Replacements in an antibody Fv modelled against an Aeropyrum camini protein

The target was a predicted nucleotidyltransferase from Aeropyrum camini, or possibly one domain of it: MRDLMHSRGDLEKTVLRIIRQIVLEEAVKLGVEIDEIVLFGSRARGEAREDSDYDILVVVKGNVGRVERRILSTRIASRAARELLIPVDVIVTTVERWRKYSKTVGTVEEAAAGEGGSLVGNRPGDSGTLK

The starting Fv had a heavy chain (HC) and a light chain (LC), each numbered sequentially: VH: QVQLQQSGAELARPGASVKLSCKASGYTFTYYSISWVKQRTGQGLEWIGENDLARDSTYHNEKFRGKATLTADKSSSTAYVQLSSLTSEDSAVYFCARTGSFSPLAYWGQGTLVTVSA VL: DVLMTQTPLSLPVSLGDQASISCRSSQSGPEHLSRFGREWYLQKPGQSPKLLIYKLSDRASGVPDRFSGSGSGTDFTLKISRVEAEDLGVYYCFQGFHTPHTFGGGTKLEIK

The two are predicted to dock like this:
Amino acid sequence: MRDLMHSRGDLEKTVLRIIRQIVLEEAVKLGVEIDEIVLFGSRARGEAREDSDYDILVVVKGNVGRVERRILSTRIASRAARELLIPVDVIVTTVERWRKYSKTVGTVEEAAAGEGGSLVGNRPGDSGTLK
Amino acid sequence: QVQLQQSGAELARPGASVKLSCKASGYTFTYYSISWVKQRTGQGLEWIGENDLARDSTYHNEKFRGKATLTADKSSSTAYVQLSSLTSEDSAVYFCARTGSFSPLAYWGQGTLVTVSA
Amino acid sequence: DVLMTQTPLSLPVSLGDQASISCRSSQSGPEHLSRFGREWYLQKPGQSPKLLIYKLSDRASGVPDRFSGSGSGTDFTLKISRVEAEDLGVYYCFQGFHTPHTFGGGTKLEIK
Repeated sequence: MRDLMHSRGDLEKTVLRIIRQIVLEEAVKLGVEIDEIVLFGSRARGEAREDSDYDILVVVKGNVGRVERRILSTRIASRAARELLIPVDVIVTTVERWRKYSKTVGTVEEAAAGEGGSLVGNRPGDSGTLK
Repeated sequence: QVQLQQSGAELARPGASVKLSCKASGYTFTYYSISWVKQRTGQGLEWIGENDLARDSTYHNEKFRGKATLTADKSSSTAYVQLSSLTSEDSAVYFCARTGSFSPLAYWGQGTLVTVSA
Repeated sequence: DVLMTQTPLSLPVSLGDQASISCRSSQSGPEHLSRFGREWYLQKPGQSPKLLIYKLSDRASGVPDRFSGSGSGTDFTLKISRVEAEDLGVYYCFQGFHTPHTFGGGTKLEIK
């Protein structure tokens, strides 16, 4: 039990570091600048089962349209599926939408703002520990 | 192509400090971590720690707490390790290494020899 | 800390021989991701270490297919099917799954 609990912590940190690298690399390929990468959902809340998905919100800078955001999210999710063999759900939003909807009930932005932990930089109120 | 160019050899006296540099090129510097590894002459490899530049965080092997301080200058794409309160046990080659997607030590610098002599 | 016990410490061979190097970690990771953080490095004389194998069995770019990695649980192995002169040097196993990351003690592959 003690080793399993410790190993899950280190494992999750390893998975999150790999997800972060995939996001950053795919963003570079598309010429998109990343503002924030947020883990949310059951894993951010500490309620995850071993087989639970990783829910990732990617916040991009600038005027990135819906089509470009969908291309980025698809590239990240596809690569994560191939390399990690763990379900990773990726939503791409903009800084403008992040600011606008982080307090709007029923949005992914609100869910991520309320429960999320950042994989890039530090944010006030982060609940995740990614060290 | 990824390159890590390390500073030249250091000769120091016991009790002094030295600061070693690792200049990175060929990639986006702030997107990857830089680790530091120690190798004493004729001995194995020891992981010192990592500067996670995307989060501005450092992680150390507890053995090196207080001995090694990891910093970076993002404007010059250069990572540093400062070794303090030098003793003969600190005489070694020090490597920097950049992470890959799936390995913490995918790309290595050429190493910097530090010699601590009375 | 995770202790990495590497055997043998010295491995004399003739060119063309098969070589096998073993590594045992004092702790294991979770089974579904036990491949991550299990790596092999080669350090040739006067050079920096170079990554050979990562994720237990994946070859790094440019590494010939005569190198293979395998293992399960706390044990993993590097095999070289036909040793060539360029393969001589010191091999290190490494765990990158637990912090602090740790290396094995090394295996010197050398000509008889």

However plausible they may sound, the structures and binding effects that follow were all computed, and none was measured.

1. Where HC Y32->V was made, the binder's predicted affinity fell steeply. In the starting design, our first template, this CDR-H1 tyrosine rested against Q21 and E25 on a target helix. With valine, the complex could not be placed reliably. A short, branched side chain presumably could not cover the surface that the ring had reached.

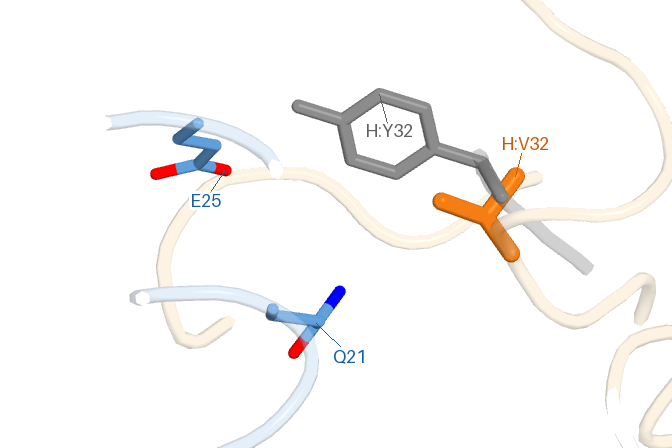
HC Y32->V beside target Q21 and E25, with the old side chain in gray, the new one in orange and the target's residues in blue. These views use one predicted model apiece and draw its polar contacts as dashes; a bond that most other predictions lack is treated as absent in the text.

2. Modelled engagement of the target by the HC Y31->A candidate waned sharply. This neighboring tyrosine had lain across the target's L24 and V28, and with alanine no trustworthy binding arrangement emerged. A methyl group probably left that hydrophobic patch largely uncovered.

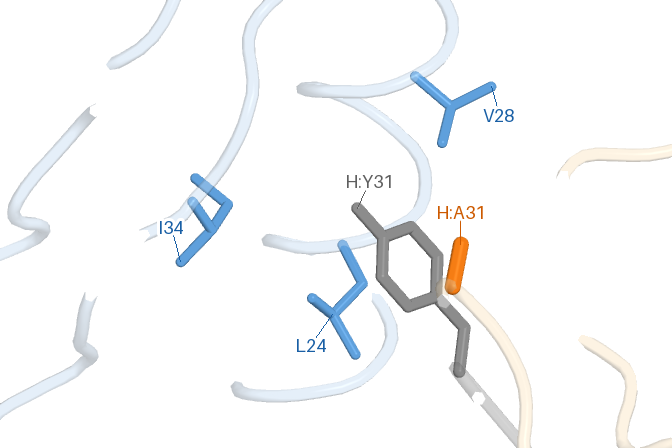
HC Y31->A with target L24, V28 and I34.

3. If the binder underwent LC L33->M, its complex was expected to form about as readily as the template's. The CDR-L1 leucine touched target L11. The longer, more flexible methionine kept that contact and also reached the target's V15 and L84, while HC D56 gained a hydrogen bond to target N122. The added contacts brought no evident benefit, so leucine stayed.

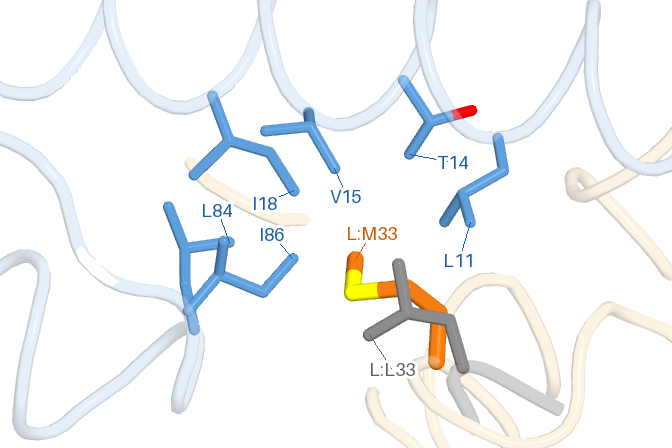
LC L33->M among target L11, T14, V15, I18, L84 and I86.

4. The predicted outcome for HC E50->K, compared with the template, was a heavy loss. This CDR-H2 glutamate had formed a salt bridge with target R17, and the lysine candidate had no dependable pose. Reversing the charge likely turned attraction into repulsion, at an arginine that also paired with HC D52.

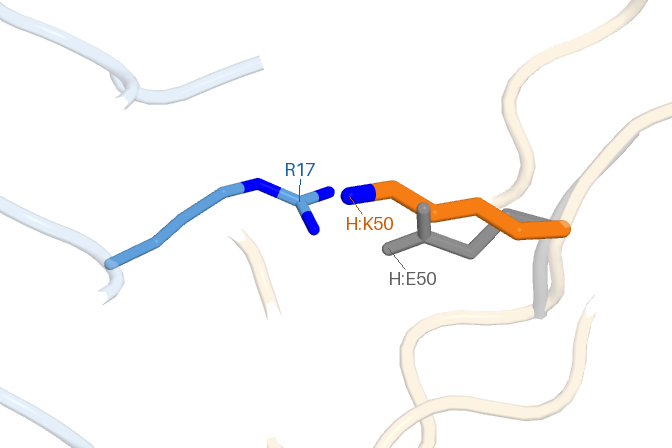
HC E50->K near target R17, with the variant laid onto the earlier design's pose.

5. In simulations of the complex, the HC Y59->W candidate was predicted to bind about as favorably as the template. The CDR-H2 tyrosine leaned on K131, the last residue of the target sequence, whereas tryptophan leaned on target R17. Aromatic rings sit well against both lysine and arginine, so this may have been an even exchange. Tyrosine was retained.

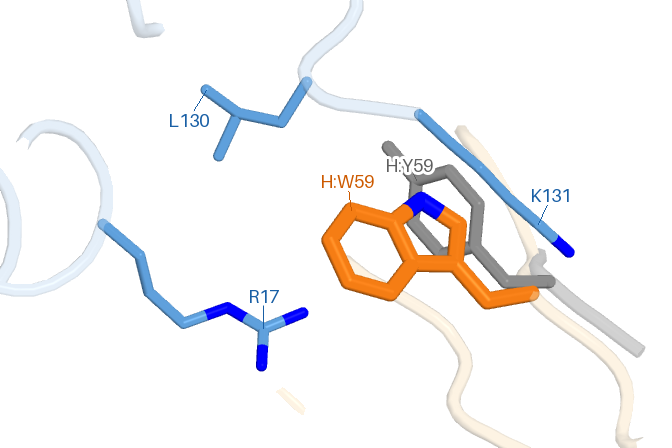
HC Y59->W with target R17, L130 and K131.

6. Where HC R55->K was made, predicted affinity climbed. In CDR-H2, the arginine donated a hydrogen bond to the backbone of S118 in a target loop and lay against the target's L119 and L130. Lysine preserved the hydrogen bond and settled against target V120 instead, while HC Y32 lost touch with target Q21. The slimmer side chain may have fitted the loop more comfortably, though the contacts alone did not establish why. This candidate became the template.

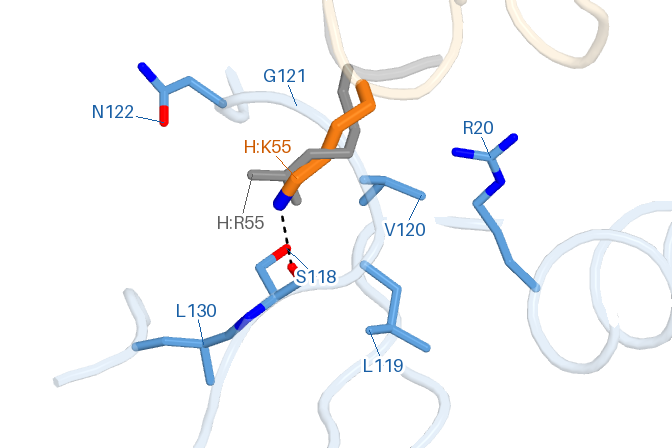
HC R55->K with target R20, the stretch from S118 to N122, and L130.

7. Engagement by the HC Y32->K candidate was computed to weaken greatly. The template's tyrosine rested on target E25. Lysine formed a salt bridge with that glutamate and a hydrogen bond to target Q21, although HC F102 came away from target R79. On paper, the new polar contacts looked attractive. Yet both valine and lysine had now fared badly here, which suggested that the broad, rigid tyrosine ring offered something that neither a small hydrophobe nor a complementary charge could supply.

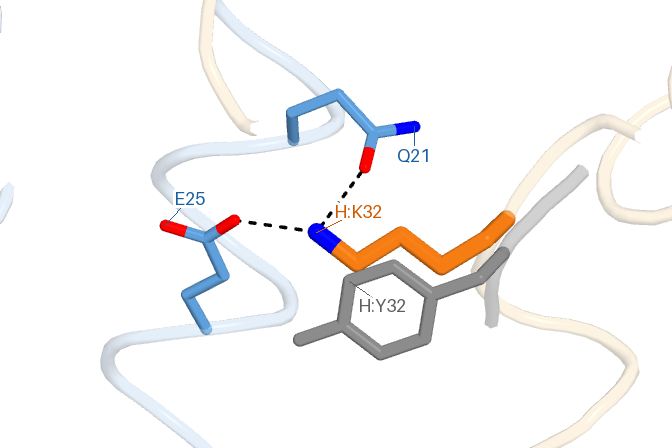
HC Y32->K beside target Q21 and E25.

8. With HC D56->S, the complex was predicted to form about as readily as before. This CDR-H2 aspartate only grazed G121 and N122 in the target loop, and serine made no lasting contact at all. The negative charge apparently contributed little, and the template stood.

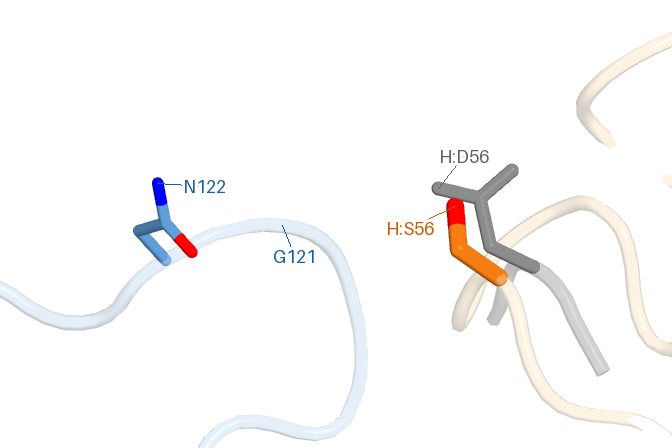
HC D56->S near target G121 and N122.

9. For HC D56->A, the computed outcome against the template was a wash. In place of the aspartate's glancing contact with target G121 and N122, the alanine's backbone formed a hydrogen bond to target S127, and the binder shifted its position. Such a bond needs no particular side chain. Taken with the serine result, this pointed to a tolerant position, and aspartate remained.

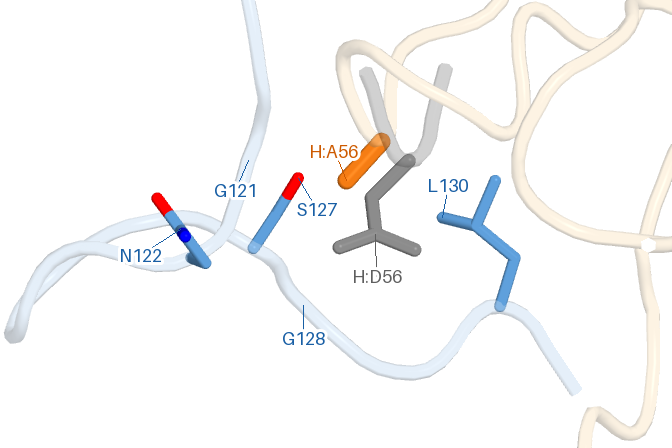
HC D56->A with target G121, N122, S127, G128 and L130.

10. The LC Q27->K candidate was modelled as binding about as well as the template. Neither glutamine nor lysine at this CDR-L1 position stayed in contact with the target, so the added charge seemingly had no partner. Elsewhere, HC F102 again lost contact with target R79, this time at no apparent cost. The replacement was not kept.

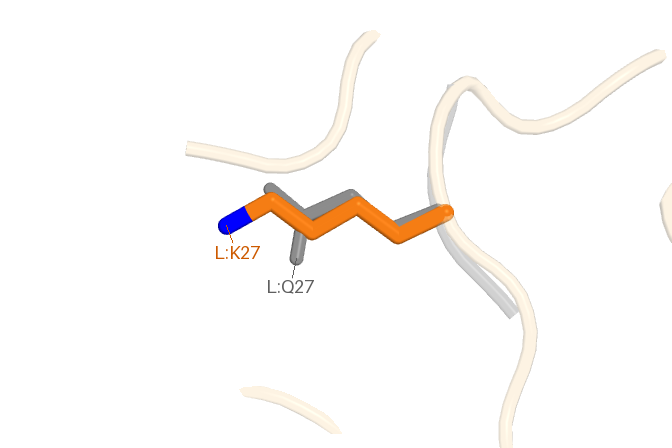
LC Q27->K, with the old binder laid onto the new pose and no target residue close enough to be drawn.

11. Where HC S103->L was made, the expected affinity rose. The CDR-H3 serine had no persistent partner on the target, but leucine reached target I18, a hydrophobic helix residue also contacted by HC F102 and LC F36. Meanwhile, HC Y32 regained target Q21, and HC F102 let go of target R79. The likely benefit was that a nonpolar side chain filled unused space and extended an existing hydrophobic cluster. The template now carried both HC K55 and HC L103.

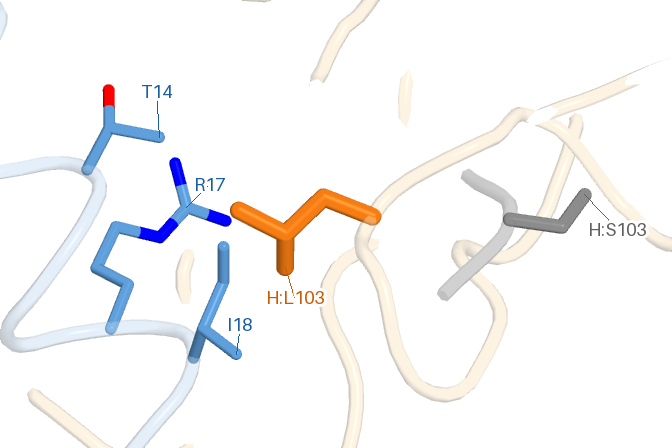
HC S103->L with target T14, R17 and I18.

12. Predicted engagement by the LC L33->Q candidate persisted essentially unchanged. Leucine in this template touched target L11 and V15. Glutamine gave up those contacts for a hydrogen bond to the backbone of target L84, and HC D56 came to rest against target N122. Since leucine, methionine and glutamine all performed similarly, the site appeared to accept either nonpolar contact or a polar bond. Leucine was left in place.

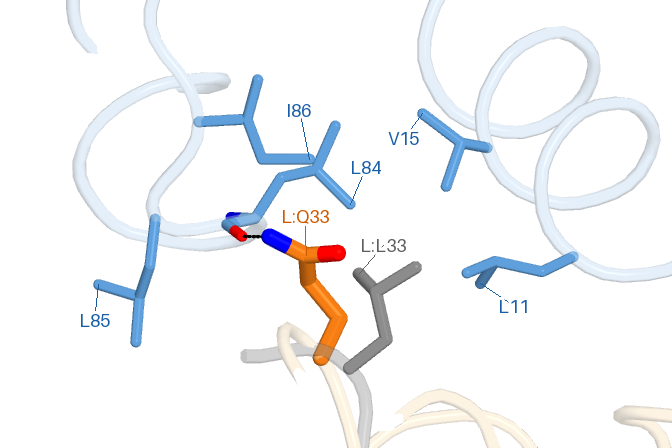
LC L33->Q with target L11, V15, L84, L85 and I86.

13. If the binder underwent LC F36->W, its complex was expected to form about as readily as the template's. The CDR-L1 phenylalanine lay against target I18 and L84. Tryptophan held on to I18 but traded L84 for the target's T14. The larger ring seemed to redistribute the contact without improving it, and phenylalanine stayed.

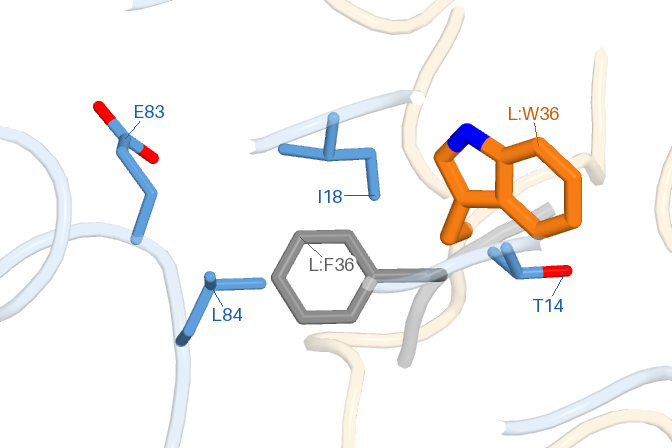
LC F36->W with target T14, I18, E83 and L84.

14. The predicted outcome for HC Y31->A, now made in the updated template, was a loss. Here the tyrosine covered target L24 and V28, and its backbone formed a hydrogen bond to target Q21. Alanine merely brushed target L24. The penalty was milder than in candidate 2, but both results implied that this patch needed a large side chain over it. Tyrosine was kept.

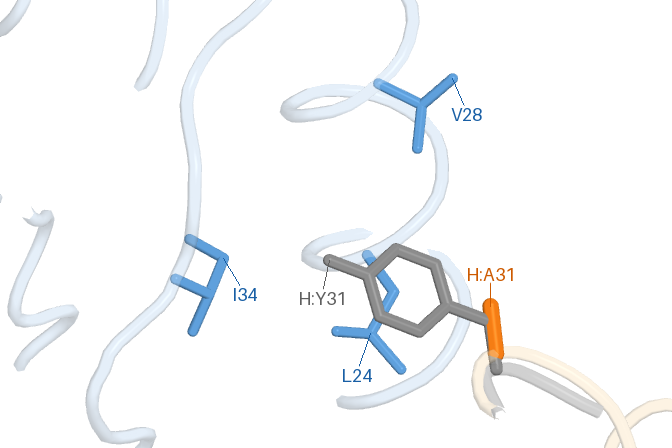
HC Y31->A in the updated template, with target L24, V28 and I34.

15. In simulations of the complex, the HC S101->T candidate was predicted to bind more favorably than the template. The CDR-H3 serine formed a hydrogen bond to target E25. Threonine kept that bond, nestled against the same glutamate, and also bonded to target R79, as the serine had in the starting design. The binder shifted as well. LC K55 gained a hydrogen bond to the backbone of target E83, and LC F97 and LC H98 closed in on target D10, while HC Y32 left target Q21 and LC L33 left target V15. The extra methyl group may have filled space and steadied the hydroxyl, although the wider rearrangement could also have contributed. This replacement was carried forward.

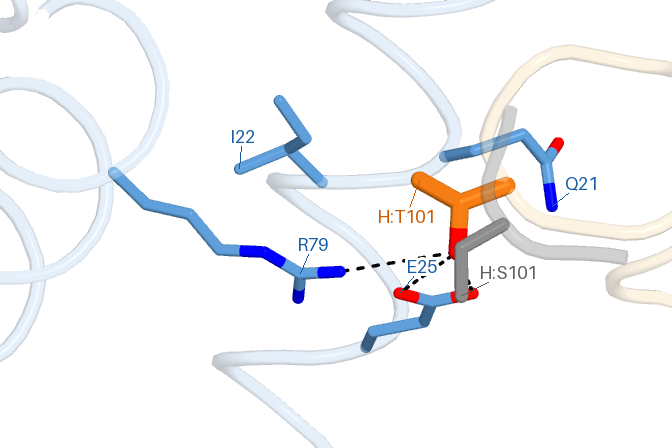
HC S101->T with target Q21, I22, E25 and R79.

The best design overall was therefore HC R55->K/S101->T/S103->L, with the light chain unchanged. It was predicted to bind far better than the start, through a confidently modelled interface.

Its sequence was: VH: QVQLQQSGAELARPGASVKLSCKASGYTFTYYSISWVKQRTGQGLEWIGENDLAKDSTYHNEKFRGKATLTADKSSSTAYVQLSSLTSEDSAVYFCARTGTFLPLAYWGQGTLVTVSA VL: DVLMTQTPLSLPVSLGDQASISCRSSQSGPEHLSRFGREWYLQKPGQSPKLLIYKLSDRASGVPDRFSGSGSGTDFTLKISRVEAEDLGVYYCFQGFHTPHTFGGGTKLEIK

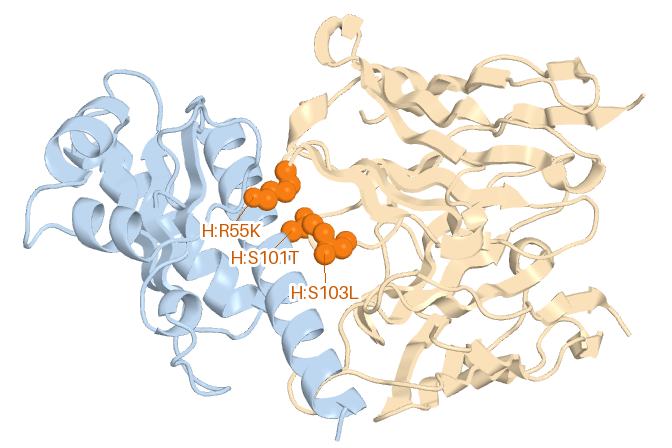
The whole final complex, with the target in pale blue, the binder in pale orange and the side chains that differ from the start as orange spheres.

So what did this target want? The predictions favored a binder spread along the helical surface from target D3 to V28, with tyrosines at HC 31 and HC 32 covering target L24, V28 and E25. They favored an acid at HC 50 facing target R17, supported by HC D52, which paired with target R17 and R20 but was never varied. At HC 55, lysine was preferred to arginine for meeting the target backbone at S118.

In CDR-H3, the models favored threonine at HC 101, its hydroxyl within reach of target E25 and R79, and leucine at HC 103, joining HC F102 and LC F36 around target I18. LC F97 and LC H98 contacted the region around target D10, though their importance went untested. The replacements tried at HC 56, HC 59, LC 27, LC 33 and LC 36 made little predicted difference.

The predictions argued against giving up either CDR-H1 tyrosine and against pointing a positive charge at target R17 from HC 50. They also cautioned against trusting a new contact for its own sake, since even a salt bridge to target E25 did not make up for the missing ring at HC 32.